Interviewer: A tryptophan sits on one strand of our target, a DUF4288 domain-containing protein from Bacteroidota, with a phenylalanine and a tyrosine nearby. Facing it is a 75-residue minibinder.

The target is MYWFVAKIVYQIICGKGEHLPQFDEQLRLISAINKQEAWKKALQIGEQEQYAFKNQREELVEWRFINVPELYTLDDLKDGMELYSRVEEPENASSYVALLQMKAAQLQSQKSFELNV

The starting binder is MSVREKAEALLAEVQSGELSAEEIAAKAAEFFDEYGDQARKGNYPPPFLQNGDASEQAIRDAASYRLYKFLDELQ

Structure prediction before any mutation:
């Protein structure tokens, strides 16, 4: 058995679809005997995790599976190994950095992050 | 409260429209960090703010989706 990371992508459709396009890109850990079987499991997860519900505005919201565009083999887990990388080109660097700092502060305030003293 | 009752309470709170996107993301992240492994398909990551560009409604919908799925998978 080997481990893989799959990117599974859904389109989020709200109401009649008259809104800016929205997508949910998920990374999932998959165990399989080989890459082809991991691919099949990823596709199956994509199909099975489709869902629809009404939000607080009484709009029907649907997660519709698109495809699995990325699949990576994990050979060995090493401390500090790179699992994912994305280069961003935001229009405003200060706003981008401020948001990142706020997320980092929120992480440090989580109960699971703090120790009792 | 049971994990099911906690998930149902959080889902109701998320769907109430009274929480900001920041509050939703924080509450969802904490819930899934603590209880996510109790769903058959494993831990659910706190994905909503990782790219930072999602609208408040998109974050609310993404949290609702994950909570509904979590509740379905507790069985």
């Amino acid at each position: 058995m080997y481990w893989f990371v799959a990117k599974i992508v859904y389109q989020i459709i709200c109401g009649k679809g008259e809104h800016l396009p929205q997508f949910d890109e998920q990374l999932r850990l998959i165990s399989a005997i080989n890459k082809q079987e991991a691919w099949k499991k990823a596709l199956q997860i994509g199909e099975q995790e489709q869902y629809a519900f009404k939000n607080q505005r009484e709009e029907l919201v649907e997660w519709r599976f698109i495809n699995v565009p990325e699949l990576y083999t994990l050979d060995d887990l090493k401390d500090g190994m790179e699992l994912y990388s994305r280069v961003e080109e935001p229009e405003n660097a200060s706003s981008y950095v401020a948001l990142l700092q706020m997320k980092a502060a929120q992480l440090q305030s989580q109960k699971s992050f703090e120790l009792n003293v | 409260m049971s994990v099911r009752e906690k998930a149902e309470a959080l889902l109701a709170e998320v769907q109430s429209g009274e929480l900001s996107a920041e509050e939703i993301a924080a509450k969802a992240a904490e819930f899934f960090d603590e209880y996510g492994d109790q769903a058959r398909k494993g831990n659910y990551p706190p994905p909503f703010l990782q790219n930072g560009d999602a609208s408040e409604q998109a974050i609310r919908d993404a949290a609702s989706y994950r909570l509904y799925k979590f509740l379905d998978e507790l069985q």

How do they meet?

Designer: Mostly through the binder's third helix, which lies across that tryptophan, W63, and the target's F53 and Y51. Every structure and outcome here is computed, with no lab measurement behind it. Each mutant is compared with the template, the best design so far.

Interviewer: In which direction does the binder change R66->H push binding?

Designer: Nowhere much, in the prediction, so the template stays. Arginine on helix 3 forms a salt bridge with the target's D24, which the shorter histidine only grazes. That bridge seems dispensable.

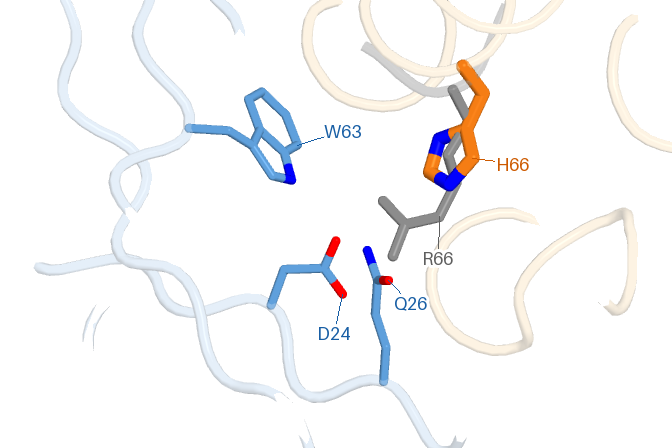
R66->H beside the target's D24, Q26 and W63, with the old side chain gray, the new one orange and target residues blue. Each close-up shows one of several predicted models, with close polar atoms joined by dashes; the description keeps to bonds found in a majority of the models.

Interviewer: How does the D61->E mutant stack up against the template?

Designer: Roughly level, as modelled, and it isn't kept. Both acids rest on the target's V61 and W63. The longer glutamate also reaches its F53 and hydrogen-bonds to its N55, but binder Q57 stops packing against target R57, perhaps offsetting the gain.

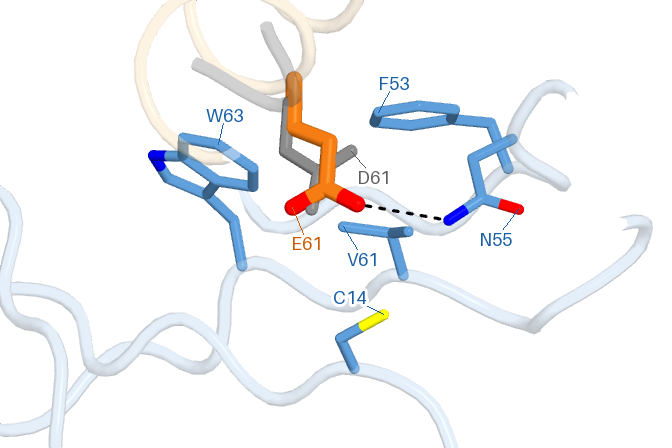
D61->E with the target's C14, F53, N55, V61 and W63.

Interviewer: K69->I: good idea or bad idea for binding?

Designer: Good idea; predicted affinity rises, and this becomes the template. Lysine lies against the target's E49 and Y51 and forms a salt bridge with E49. Isoleucine gives up the bridge but packs against both, so a compact, nonpolar side chain apparently suits this spot better than a flexible, charged one.

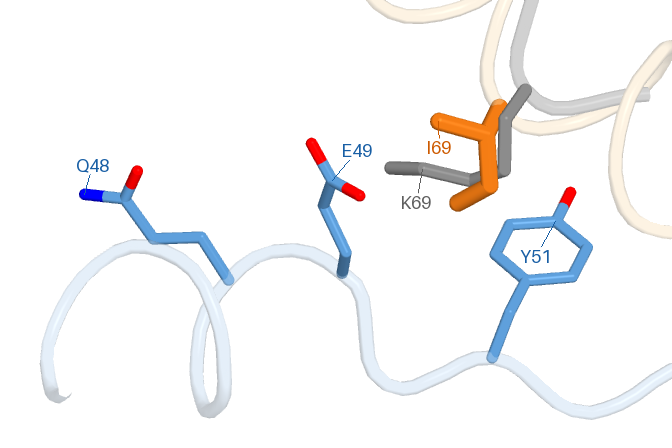
K69->I with the target's Q48, E49 and Y51.

Interviewer: Which way do S64->L and Y65->V together push binding?

Designer: Sharply downward in the prediction, with no reliable bound arrangement left. In the template, S64 touches the target's F53, while Y65 nestles among its Y51, F53 and W63 and hydrogen-bonds to its E49 backbone. Valine can neither fill that space nor make that bond, though leucine may share the blame.

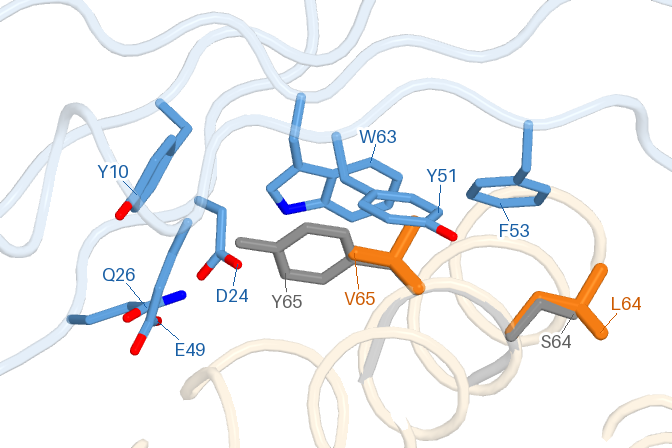
Y65->V and S64->L, laid onto the earlier pose, with the target's E49, Y51, F53 and W63.

Interviewer: How does a mutant with Q50->N, A54->L and D72->N compare?

Designer: It's predicted to come out ahead, and all three carry forward. Loop position 50 skims the target's K103 before and after. L54, also in the loop, now brushes target Q22, and N72 on helix 3 brushes target Y51, where neither had a steady contact. Such faint touches don't explain the gain or single out a change.

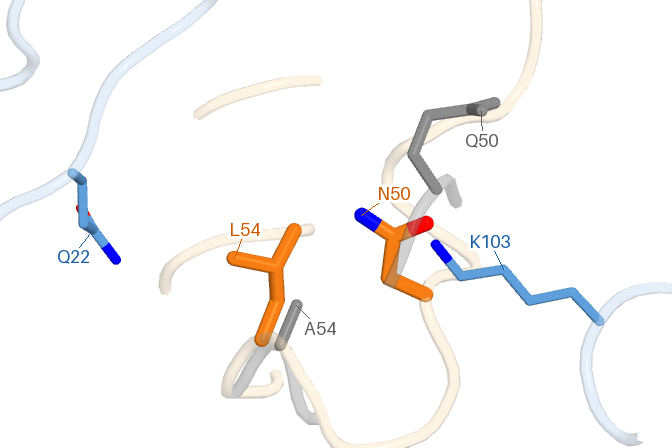
Q50->N and A54->L near the target's Q22 and K103, with the old binder laid onto the new pose.

Interviewer: Is Y65->R a good idea or a bad one?

Designer: Bad; predicted binding falls steeply, and the model can't place the binder with confidence. Arginine is long and can donate hydrogen bonds, but it puts a charge where tyrosine's ring fits among the target's Y51, F53 and W63, which probably suits them poorly.

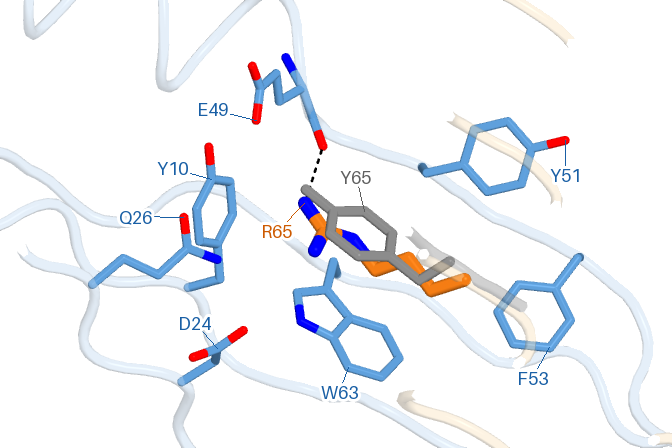
Y65->R with the target's E49, Y51, F53 and W63.

Interviewer: Where do L49->F and D61->Y send binding?

Designer: Downward, computationally, so neither stays. Loop residue 49 loses its light touch on the target's Q106. Y61 keeps aspartate's partners and adds the target's C14, F53 and N55. However, binder Q57 loses its hydrogen bonds to target Q56 and R57, and binder R40 its bond to target Q48. The ring may gain contacts at its neighbours' expense, but it isn't tested alone.

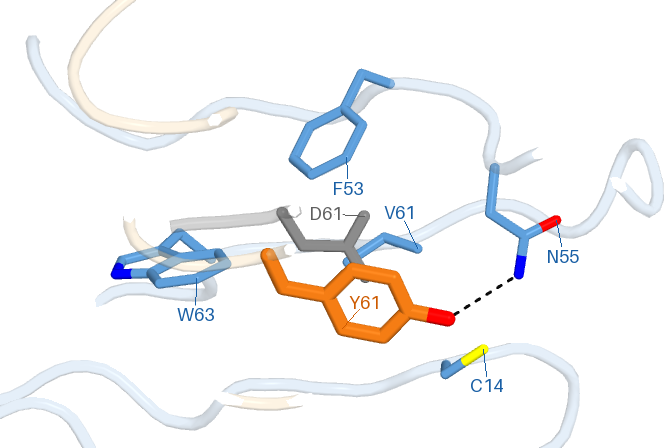
D61->Y with the target's C14, F53, N55, V61 and W63.

Interviewer: How does A62->K measure up?

Designer: About even in the prediction, and the template stands. Alanine and lysine both lean on the target's W63, while binder K41 loses contact with target R28. There seems to be room for a longer side chain here, but no reward.

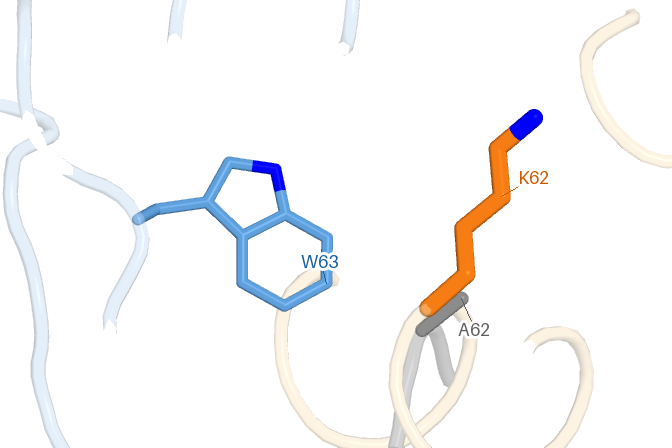
A62->K with the target's W63.

Interviewer: R66->L with Y68->D: good or bad for binding?

Designer: Very bad, by the model, which finds no dependable pose. R66 has no steady partner in this template, whereas Y68 covers the target's Y51 and F53. Trading that ring for a small charged group is the likelier cause, although the changes come as a pair.

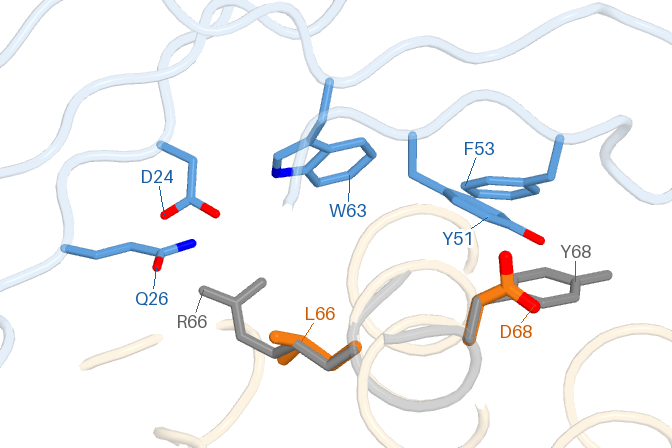
Y68->D and R66->L, laid onto the earlier pose, with the target's D24, Y51, F53 and W63.

Interviewer: In which direction does G52->I move binding?

Designer: Upward, as predicted, giving a new template. The loop glycine has no lasting contact, but isoleucine settles against M102 on a target helix. That nonpolar contact, away from the aromatic patch, plausibly outweighs binder K41 parting from target R28.

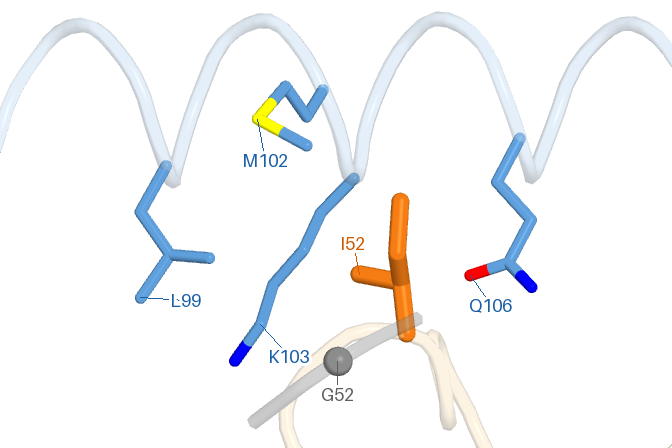
G52->I with the target's L99, M102, K103 and Q106, the old binder laid onto the new pose.

Interviewer: How does S64->Y fare against that template?

Designer: It falls behind in the prediction and is dropped. Tyrosine touches the target's F53 as serine does, but binder Y68 loses F53 and binder R60 loses target Q56. Despite a new hydrogen bond from binder D61 to target N55, the bulk seems to crowd out useful neighbours.

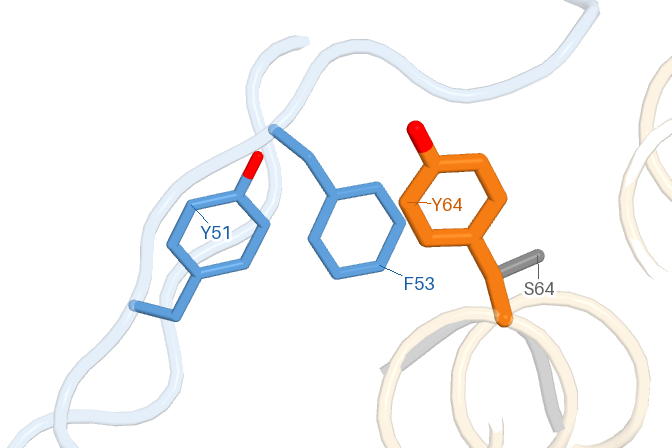
S64->Y with the target's Y51 and F53.

Interviewer: Are N50->L, D61->H and N72->S a good idea?

Designer: No, modelled binding drops. N50, which by now packs against the target's K103 and makes a backbone hydrogen bond to its Q106, becomes a leucine resting on Q106 and L107. H61 adds the target's C14 and N55, and S72 loses a faint touch on its Y51. Binder Y65 also leaves target F53, and binder Q57 loses its bond to target Q56. No single change can be blamed.

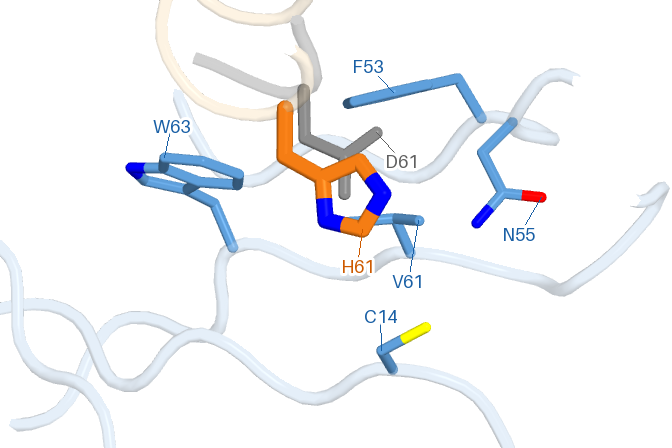
D61->H with the target's C14, F53, N55, V61 and W63.

Interviewer: Which way does binding go with P47->G and A58->L?

Designer: Up, in the prediction, and both join the template. Loop position 47 has no steady target contact either way. On helix 3, alanine hardly reaches the target's Q22, while leucine packs against its Q22 and I12. Filling that space is the visible explanation, though a more flexible loop could contribute.

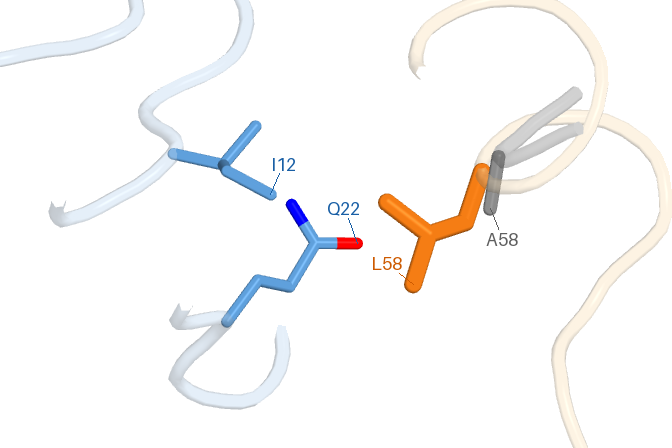
A58->L with the target's I12 and Q22.

Interviewer: Where does a mutant with Q57->L, S64->T and Y65->F rank?

Designer: Far behind the template in predicted binding. L57 cannot make glutamine's hydrogen bonds to the target's Q56 and R57, and T64 still touches its F53. F65 keeps all of tyrosine's aromatic partners but, lacking the hydroxyl, loses the bond to the target's E49 backbone. Binder R40 also loses its salt bridge to E49. The missing polar links probably matter, but their shares can't be separated.

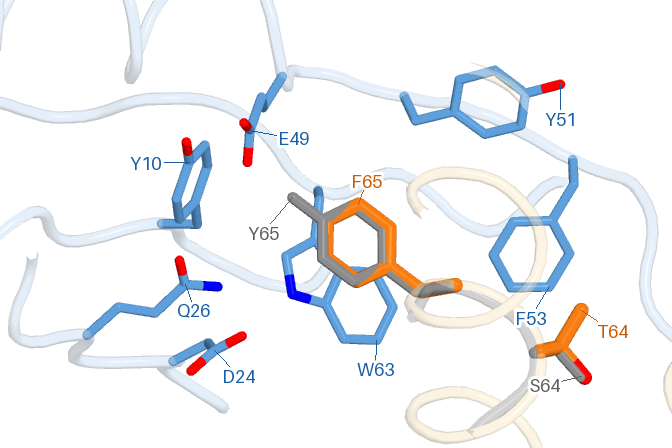
Y65->F and S64->T with the target's E49, Y51, F53 and W63.

Interviewer: L58->I plus D61->E: good idea or bad?

Designer: Bad; expected affinity declines. I58 still meets the target's I12 and Q22, and E61 adds a hydrogen bond to its N55. The binder's loop gains contacts, but its Q57 loses the bond to target R57. Since D61->E is neutral on an earlier template, isoleucine's different branching is a suspect, though the contacts don't settle it.

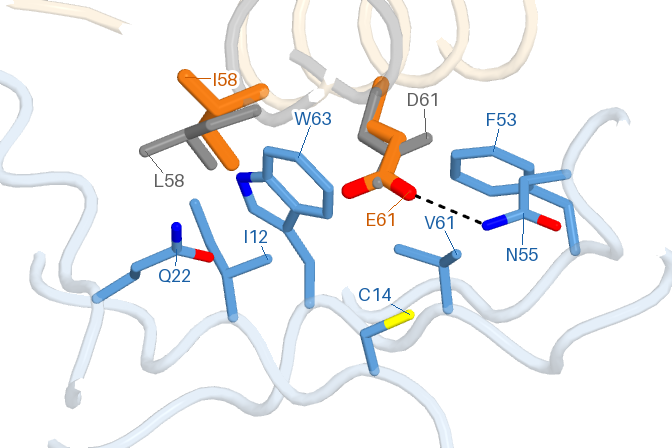
D61->E and L58->I with the target's I12, Q22, N55, V61 and W63.

Interviewer: What do Q57->D and L58->S do to binding?

Designer: They lower it, the model says. D57 forms a salt bridge with the target's R57 in place of glutamine's hydrogen bonds to Q56 and R57. S58 hydrogen-bonds to target Q22 but gives up leucine's packing there and on target I12. The new polar links apparently don't repay the losses.

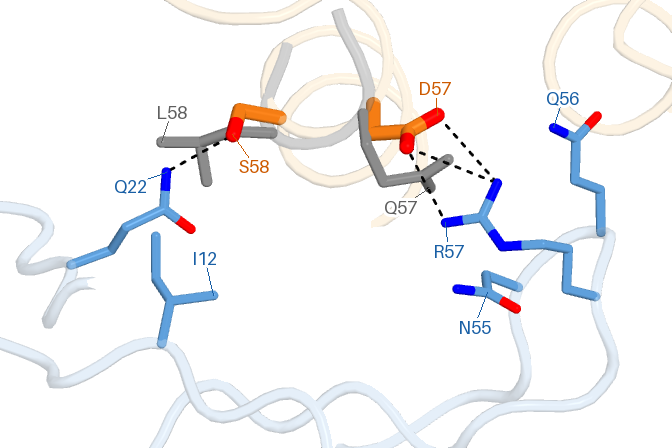
Q57->D and L58->S with the target's I12, Q22, Q56 and R57.

Interviewer: How does L58->W stack up?

Designer: Behind the template, as computed. Tryptophan keeps the target's I12 and Q22 and adds a hydrogen bond to Q22. Yet binder D61 comes off target W63, and binder R40 loses its bridge to target E49, suggesting that the large ring shifts the binder.

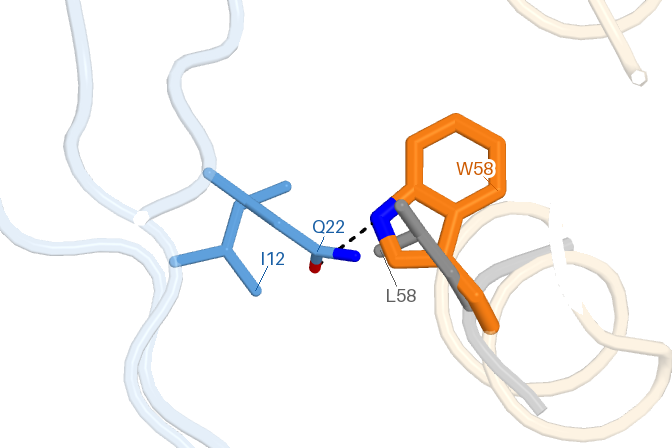
L58->W with the target's I12 and Q22.

Interviewer: And D61->K, good or bad?

Designer: Bad by a wide margin in the prediction, with no trustworthy pose. Aspartate sits against the target's V61 and W63. Since glutamate is tolerated on its own, lysine's reversed charge or further reach may be the trouble, but there are no reliable new contacts to check.

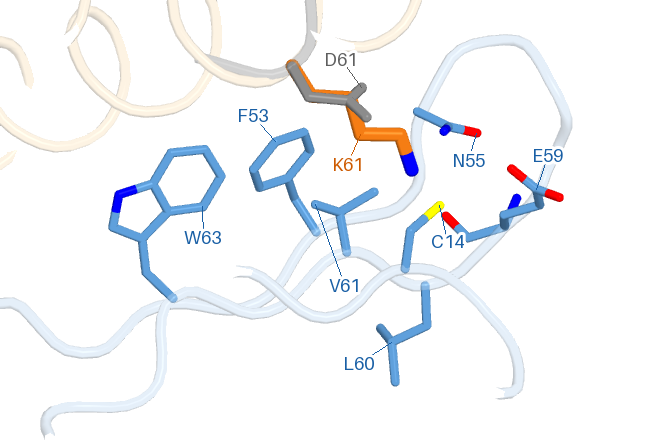
D61->K, laid onto the earlier pose, with the target's F53, N55, E59, V61 and W63.

Interviewer: In which direction does Y65->M push binding?

Designer: Far downward, as modelled. Methionine still touches the target's F53 and W63, but loses its Y51 and the hydrogen bond to its E49 backbone. Binder D61 and I69 also slip off target W63 and E49, respectively. Being nonpolar is evidently not enough here.

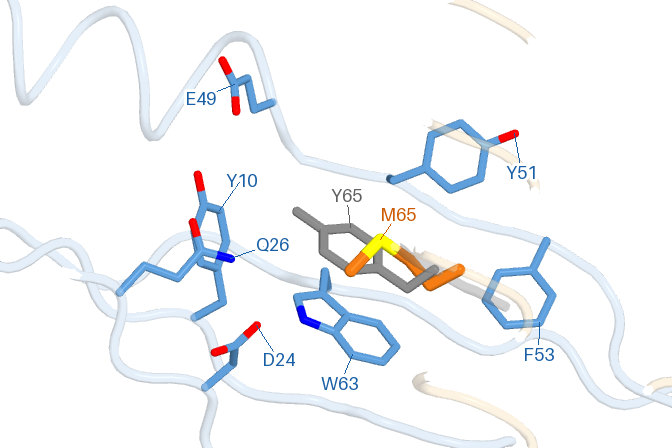
Y65->M with the target's E49, Y51, F53 and W63.

Interviewer: Which design comes out best overall?

Designer: The template carrying P47->G, Q50->N, G52->I, A54->L, A58->L, K69->I and D72->N. It is predicted to bind far better than the start, with a confidently modelled interface.

Its sequence is MSVREKAEALLAEVQSGELSAEEIAAKAAEFFDEYGDQARKGNYPPGFLNNIDLSEQLIRDAASYRLYIFLNELQ

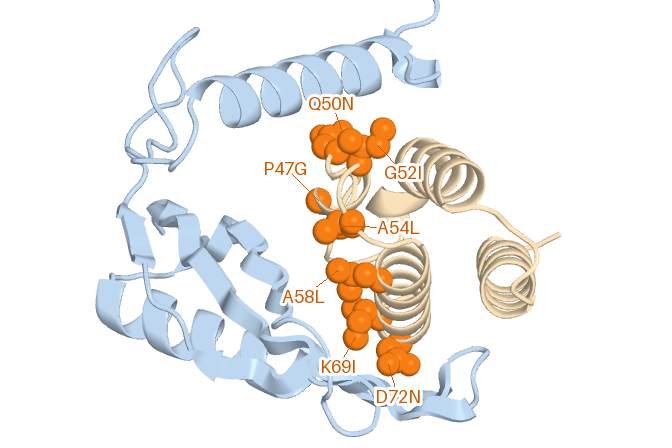
The final complex, with the target pale blue, the binder pale orange and side chains that differ from the start as orange spheres.

Interviewer: So what does this target want from a binder?

Designer: The predictions favor tyrosine at binder position 65, its ring among the target's Y51, F53 and W63 and its hydroxyl available to the E49 backbone. Beside it, they favor keeping Y68 over the target's Y51 and F53, a small residue at 64, an acid at 61, and Q57 bonded to the target's Q56 and R57.

Around that core, they favor medium-sized nonpolar side chains: isoleucine at 69 against the target's E49 and Y51, isoleucine at 52 against its M102, and probably leucine at 58 against its I12 and Q22. Binder positions 62 and 66 look more forgiving.

They argue against replacing Y65, putting lysine at 61, or forcing large rings into 58 or 64. An added hydrogen bond or salt bridge is no assurance of better predicted binding, especially when a neighbour loses its hold.